# Side-chain swaps in a minibinder against a Paenibacillus transcriptional regulator

The target was a helix-turn-helix transcriptional regulator from Paenibacillus, possibly a single domain of the full protein: MLSLLVESGPETPTLQRESRAEIYVEQVIDFIEMNFSQKITIEDIAHLIGLNRSYLCSLFKQQMNISIQDYLIRYRMDMAAKMLGSTDLSIGDIARSVGYADPLLFSKMFKKVKGASPKHYRSATALT

The starting binder was a 63-residue miniprotein: RRREDAQVLYAAIQSQVARGGPPADEKAARLAAEALERFGPEFFGESQLATIEEYAERYRRRQ

A model of the two together, with the target as the first chain:
Amino acid sequence: MLSLLVESGPETPTLQRESRAEIYVEQVIDFIEMNFSQKITIEDIAHLIGLNRSYLCSLFKQQMNISIQDYLIRYRMDMAAKMLGSTDLSIGDIARSVGYADPLLFSKMFKKVKGASPKHYRSATALT
Amino acid sequence: RRREDAQVLYAAIQSQVARGGPPADEKAARLAAEALERFGPEFFGESQLATIEEYAERYRRRQ
Repeated sequence: MLSLLVESGPETPTLQRESRAEIYVEQVIDFIEMNFSQKITIEDIAHLIGLNRSYLCSLFKQQMNISIQDYLIRYRMDMAAKMLGSTDLSIGDIARSVGYADPLLFSKMFKKVKGASPKHYRSATALT
Repeated sequence: RRREDAQVLYAAIQSQVARGGPPADEKAARLAAEALERFGPEFFGESQLATIEEYAERYRRRQ
């Protein structure tokens, strides 16, 4: 006969907490994807979800293996890359469209994340 | 991805809004109307929709 107490009890509360954590992380991702073009603070996200900021950051990092801020930066740069390849918007317009007020900061971050300046990235994608 | 394409179109709208003036406003209006027709409102955030709907109404009035 199987020992039901060992197999059932400890897993149920942990699974429920993991499911709730996944819901909170999905809410952060959804918020970022709908609002990335605007200024976002992690405090604003935490307030909207109803969680302490430090707790939310820990949950997100634990599930995603990157910080909320790094996720936001990567999402913005991915969207910028798409705009560089599919539009003739100026680099300044693209920077503002993905939530960067300072086009110089945008260009530095884009090169850091994508490996080339926005101008060079656009030139390379236009040839294809 | 359709959400990504909607956001690219929104970036084009915002570029025209930022330039300002009658030719840019006319382009923004046309692009805003296109955004609603191609994607519907569910593809945009609340503040994006406020801008899109404002400019799409201008376009419809001219038609």

The site on the target mixed greasy and polar chemistry. Its helices supplied the nonpolar or aromatic M34, Y75, M79 and M83, the charged D30, E33, K82, D93 and R96, and the polar N35 and S97. Its loops added F36, S37, Q38, T87 and L89.

Nothing here was measured in a laboratory: every structure and every change in binding came from a model. Each design was made by swapping one or two residues of the running best and was then compared with it. That role first belonged to the starting binder, which the model could not place on the target with confidence.

## Design 1: D5E and F44Y

Swapping D5E in the binder's first helix and F44Y in a loop left predicted affinity about the same. Both changes were conservative, one lengthening an acidic side chain and the other adding a hydroxyl to a ring. The binding position was uncertain before and after, so there were no reliable contacts to compare. Neither swap was kept.

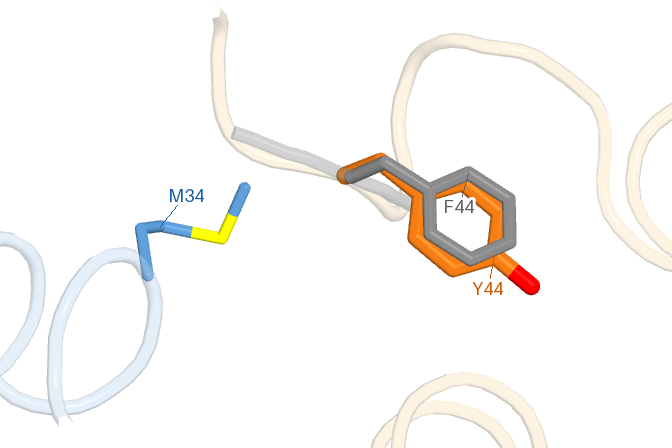
The F44Y swap near target M34, with the old side chain in gray, the new one in orange and target residues in blue. Only one of the repeated predictions is pictured each time, with dashes for its possible hydrogen bonds; some don't hold up in repeat predictions, and the text doesn't count them.

## Design 2: A12L

With A12L in helix 1, the binder was predicted to bind better. The model now placed it with confidence, and the new leucine lay against target T87 and L89. Alanine offers only a methyl group, whereas leucine can reach out from a helix and bury a sizeable nonpolar surface. That probably gave the binder a foothold on the target. This design became the running best.

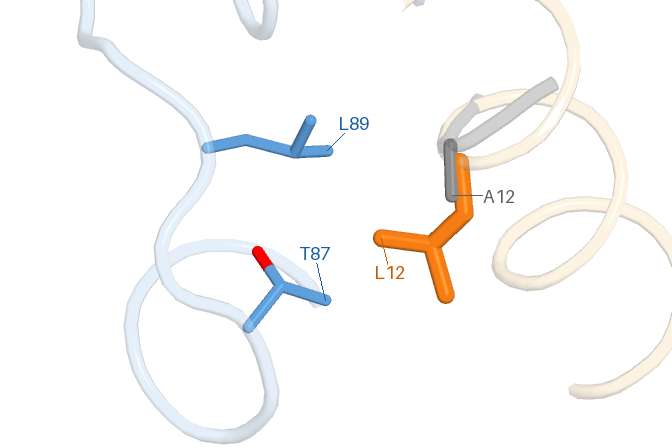
The A12L swap beside target T87 and L89.

## Design 3: G45L

The loop swap G45L was predicted to strengthen binding. Glycine, which has no side chain, had only grazed target M34. Leucine rested against both M34 and Q38 of the target. Methionine is flexible and hydrophobic, which makes it an accommodating partner for leucine, and covering it plausibly gave the binder a second foothold outside helix 1. L45 was carried forward.

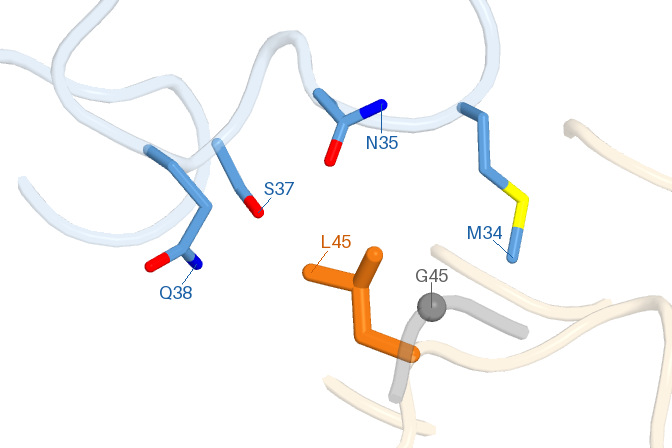
The G45L swap with target M34, N35, S37 and Q38.

## Design 4: L31F

Predicted affinity decreased sharply with L31F in helix 2. Binder L31 had made no consistent contact with the target, yet with phenylalanine there the model could no longer settle on a binding position. No lost contact at this position explained the result. One possibility is that the larger, rigid ring disturbed the packing of the binder's own helices. Leucine stayed.

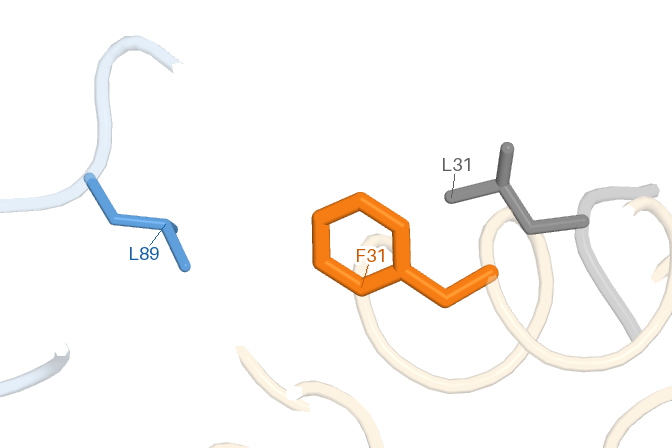
The L31F swap, with target L89 drawn.

## Design 5: V8L and S15G

Together, V8L and S15G in helix 1 were computed to be favorable. Binder V8 had leaned on target K82, while the longer leucine reached target M79 and M83 as well, joining the methionines and the lysine's hydrocarbon stem in one nonpolar cluster. At position 15, serine's hydrogen bond to target D93 disappeared, and glycine only brushed target R96 and S97.

The binder also shifted on the target. The salt bridge to target K82 passed from binder D5 to E4. Binder Q7 moved from target F36 to M34, and binder A11 moved from target M83 to F36. Better burial at position 8 and less bulk at position 15 may both have helped the helix settle, but their shares could not be separated. Both swaps entered the running best.

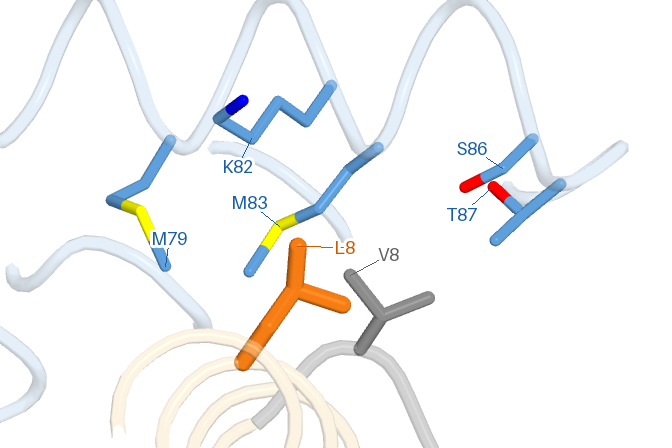
The V8L swap among target M79, K82, M83, S86 and T87.

## Design 6: E4M

E4M, near the start of helix 1, made little difference to predicted binding. The glutamate had lain against target M79 and formed a salt bridge with target K82. Methionine gave up the charge pair but made nonpolar contact with both residues. Since lysine has a greasy stem as well as a charged tip, one kind of interaction may have paid for the other. The running best kept E4.

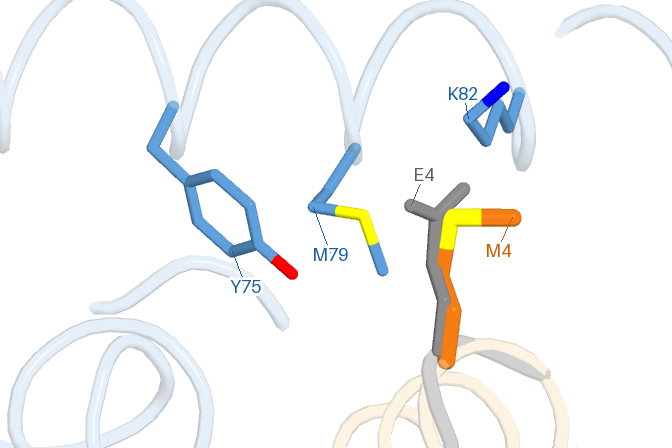
The E4M swap near target Y75, M79 and K82.

## Design 7: Q7I and R19W

The design carrying Q7I and R19W, both in helix 1, was predicted to bind far more weakly. Binder Q7 had rested on target M34. Binder R19 had formed a salt bridge with target D93 and lain against target R96, despite their like charges. After the swaps, the complex had no dependable arrangement.

Tryptophan cannot replace arginine's charge, and isoleucine branches close to the backbone, where glutamine is slim. Either change could have caused the damage, and both were dropped.

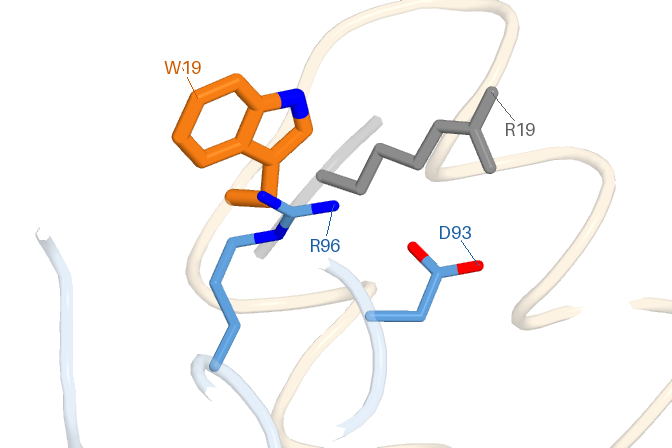
The R19W swap beside target D93 and R96.

## Design 8: G15N and F43L

Combining G15N in helix 1 with F43L in the loop was computed to be strongly unfavorable. On contacts alone, the asparagine looked attractive. Where glycine had hardly met the target, it lay against target L89 and D93 and hydrogen-bonded to the D93 backbone and to S97. Binder position 43 just skimmed target M34 with either side chain.

Contacts changed elsewhere, however. Binder A11 lost its packing against target F36 and its backbone hydrogen bond to target S97, and binder L12 traded target M83 for T87. Binder E4 and Q7 picked up target Y75 and F36, respectively. The asparagine may have wedged helix 1 out of its close fit, although this pair alone could not establish that. Neither swap was retained.

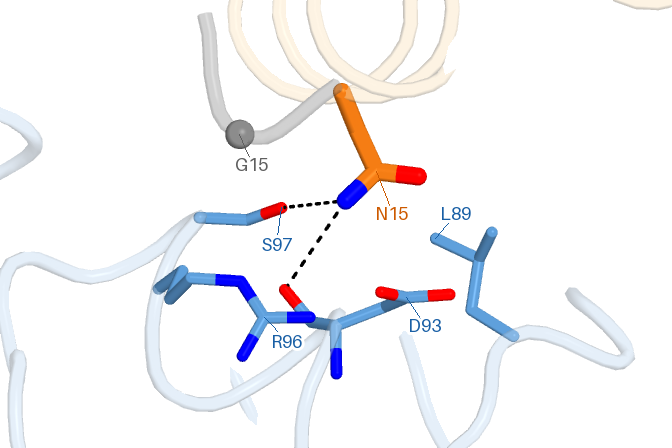
The G15N swap with target L89, D93, R96 and S97.

## Design 9: R19F and L45F

Phenylalanines at two positions, R19F in helix 1 and L45F in the loop, were predicted to weaken binding greatly. The model was unable to seat this binder reliably. The first swap removed the charge that had paired with target D93, and the second put a flat ring where leucine had fitted against target M34. As in design 7, losing R19 accompanied a steep decline, but a second swap again clouded the cause. The running best was unchanged.

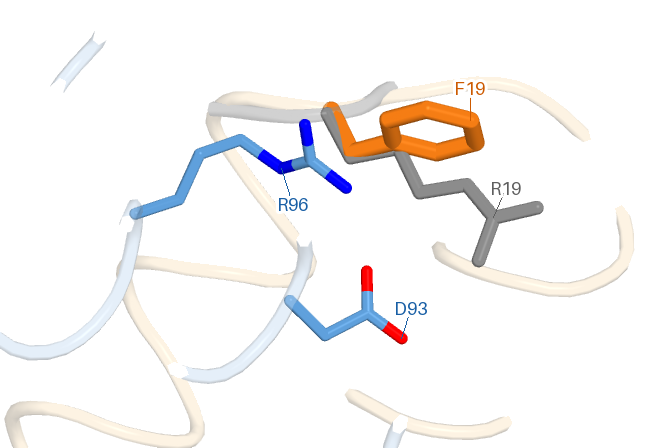
The R19F swap, laid onto the earlier design's pose, with target D93 and R96.

## Design 10: R2E and K27Q

With R2E in helix 1 and K27Q in helix 2, the binder was predicted to bind about as well as before. Position 2 had no lasting contact with the target under either charge. Binder K27 had only fringed target L89 and D93, and glutamine lost even that. These residues apparently contributed little in this design, and the swaps were set aside.

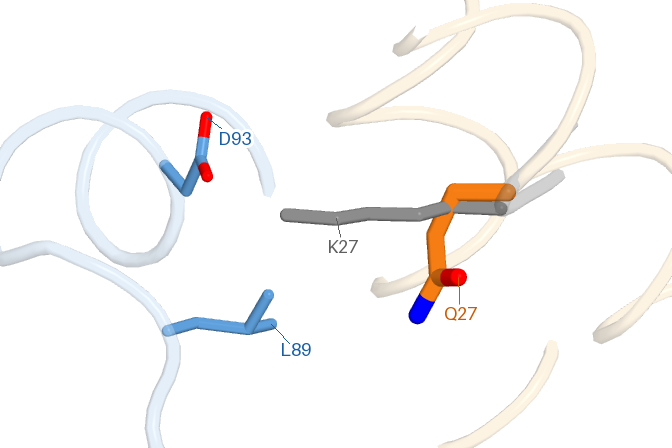
The K27Q swap near target L89 and D93.

## Design 11: A11E and R19H

A11E and R19H, both in helix 1, produced a large decrease in predicted affinity. The binder's placement became uncertain. Its A11 had sat against target F36, close enough for its backbone to hydrogen-bond to target S97, and such a snug spot would be expected to suit a long, charged glutamate poorly. Histidine is shorter than arginine and mostly uncharged, so it was an unlikely substitute in the salt bridge to target D93. Both explanations were plausible, and neither swap was kept.

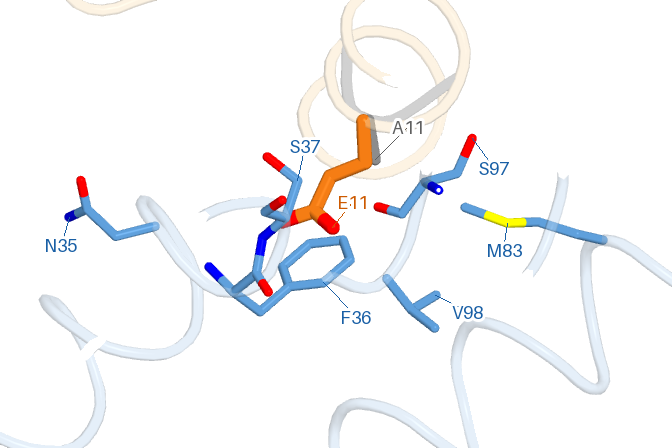
The A11E swap, laid onto the earlier design's pose, among target N35, F36, S37, M83, S97 and V98.

## Design 12: Q14D and S47R

The binder with Q14D in helix 1 and S47R in helix 3 was predicted to bind more tightly. Binder Q14 had made only glancing contact with target S37. The shorter aspartate sat against that serine and hydrogen-bonded to both it and target Q38. Binder S47 had had no regular partner on the target, whereas arginine reached a hydrogen bond with target N35.

This polar stretch of the target suited such groups, since a carboxylate accepts hydrogen bonds and arginine donates them. Either swap or both could have supplied the gain, and the pair joined the running best.

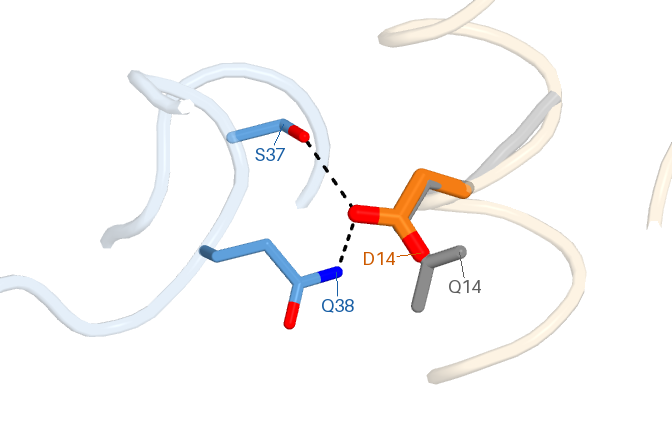
The Q14D swap beside target S37 and Q38.

## Design 13: F43L

On its own, the loop swap F43L was computed to be roughly neutral. Phenylalanine and leucine each made only marginal contact with target M34, and F43 was retained. The result also clarified design 8. Although the running best had changed since then, the tolerance of F43L pointed to G15N as the likelier cause of that decline, despite the asparagine's new hydrogen bonds.

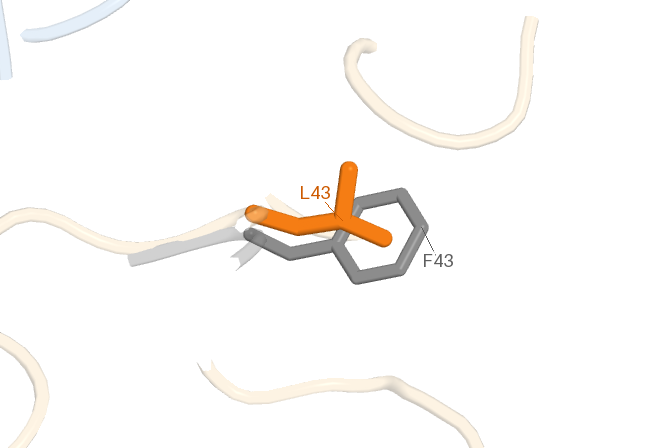
The F43L swap, with no target residue close enough to be drawn.

## Design 14: P23E

Predicted affinity held about level with P23E in helix 2. Neither proline nor glutamate engaged the target consistently. The swap relaxed a backbone constraint and added a negative charge, apparently in a place where neither mattered much. It was not carried forward.

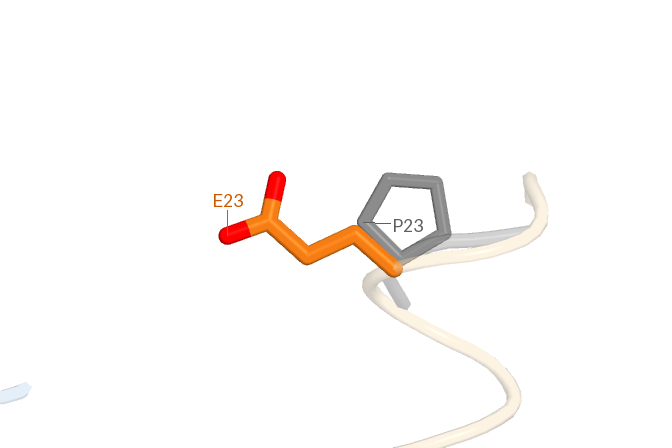
The P23E swap, with no target residue near enough to show.

## Design 15: Q16H and R47L

Making Q16H in helix 1 and R47L in helix 3 gave a design predicted to bind much worse. Binder Q16 had hydrogen-bonded to target D93, and binder R47 to target N35. The variant had no well-defined position on the target. Leucine's side chain cannot form hydrogen bonds, and histidine presents its polar atoms with a different reach and geometry from glutamine. Earlier designs had docked with serine at 47, so losing the N35 bond was probably not the whole explanation. Both swaps were discarded.

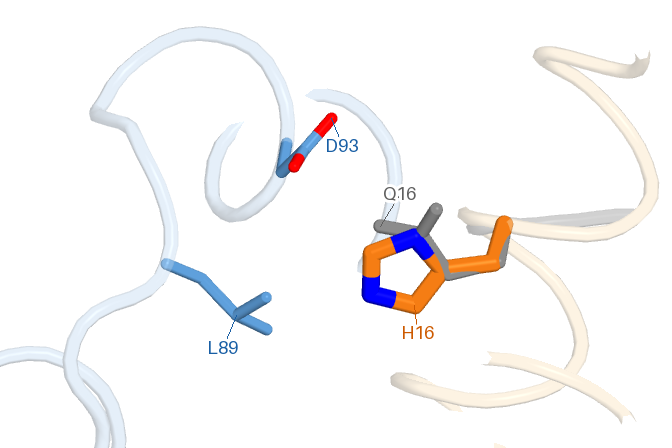
The Q16H swap, laid onto the earlier design's pose, with target L89 and D93.

## Design 16: E4Q and Y10L

The helix 1 swaps E4Q and Y10L were predicted to weaken binding. Glutamine at 4 stayed against target M79 but lost the salt bridge to target K82. Leucine at 10 gave up tyrosine's light contact with target S37 and Q38, and binder L8 also slipped off target M79.

Design 6 had shown that the salt bridge could be replaced, but methionine had kept contact with K82 and glutamine did not. That difference may have mattered, as may the loss of the tyrosine. E4 and Y10 remained.

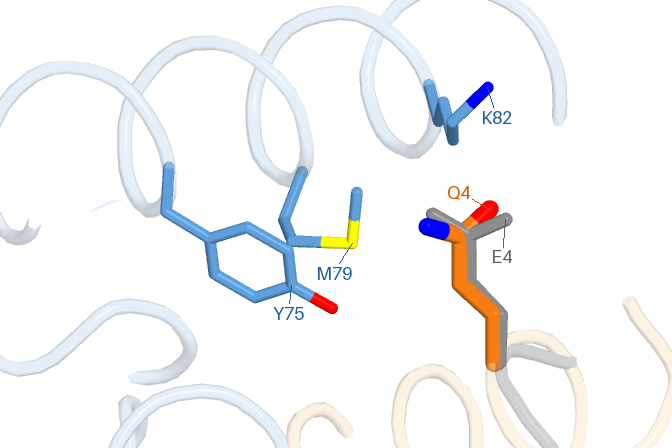
The E4Q swap near target Y75, M79 and K82.

## Design 17: E26R

The charge reversal E26R in helix 2 was computed to be highly unfavorable. Neither side chain had a stable contact with the target, so the contacts did not account for the result. Altered electrostatics within the binder or across the interface could have contributed, but that remained conjecture. The glutamate was kept.

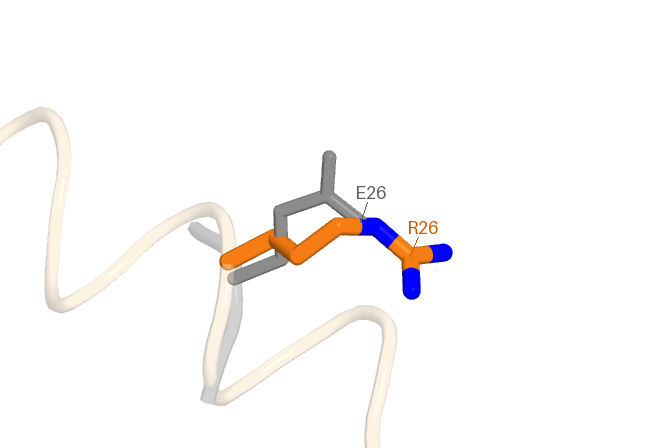
The E26R swap, with no target residue within drawing range.

## Design 18: Q7V

Q7V in helix 1 lowered predicted affinity by a large margin. Glutamine had packed against target M34, while valine came near target E33, M34, F36, Y75 and M79 without resting firmly on any. Valine is short, branches at its first side-chain carbon and favors helices less than glutamine does. Isoleucine shares that branching, so Q7I may have contributed to the decline in design 7, which weakened the case against R19W. The running best kept Q7.

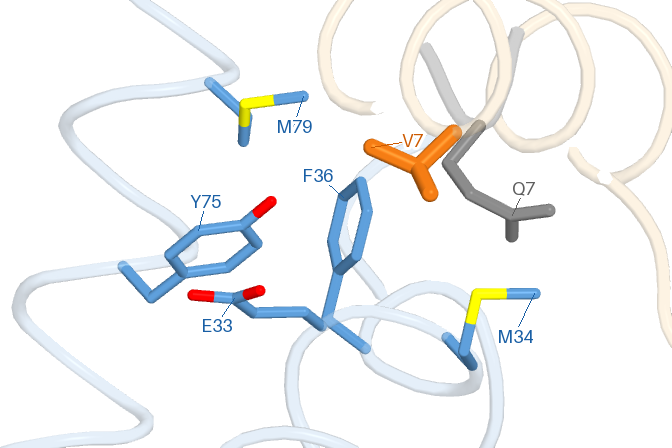
The Q7V swap among target E33, M34, F36, Y75 and M79.

## The overall best design

Design 12 was the best overall, with this sequence: RRREDAQLLYALIDGQVARGGPPADEKAARLAAEALERFGPEFFLERQLATIEEYAERYRRRQ

It carried V8L, A12L, Q14D, S15G, G45L and S47R. It was predicted to bind far better than the starting binder, and its interface was modelled with confidence.

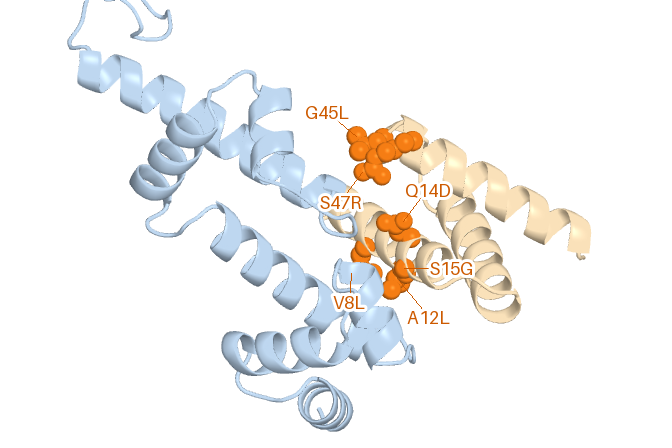
The final complex, with the target in pale blue, the binder in pale orange and the side chains that differ from the start as orange spheres.

## What this target wants from a binder

The predictions favored nonpolar cover for the target's methionines, mostly from helix 1. Leucines at binder positions 12 and 45 each improved predicted binding alone, and finished against target M83 and M34, respectively. Binder L8, gained as part of a pair, spanned target M79, K82 and M83. Position 7 preferred glutamine to valine against target M34. Small residues appeared to suit the close approaches, with binder A11 at target F36 and S97, and G15 nearby.

Around this core, the favored design matched the target's polar groups. Binder D14 hydrogen-bonded to target S37 and Q38, binder R47 to target N35, and binder Q48 to the backbone of target M34. Binder R3 paired with target E33, and binder E4 with target K82, though methionine served about equally at position 4. Target D93 took a hydrogen bond from binder Q16 and salt bridges from binder R19 and K27. Glutamine had been tolerated at 27 in an earlier design, whereas every replacement of R19 fared badly, though always alongside another swap.

The predictions argued against branching near the backbone at binder position 7 and, less directly, against added bulk at 11 or 15 and the removal of Q16 or R19. They also disfavored phenylalanine at 31 and arginine at 26, so even positions without a steady target contact could not be assumed free to change.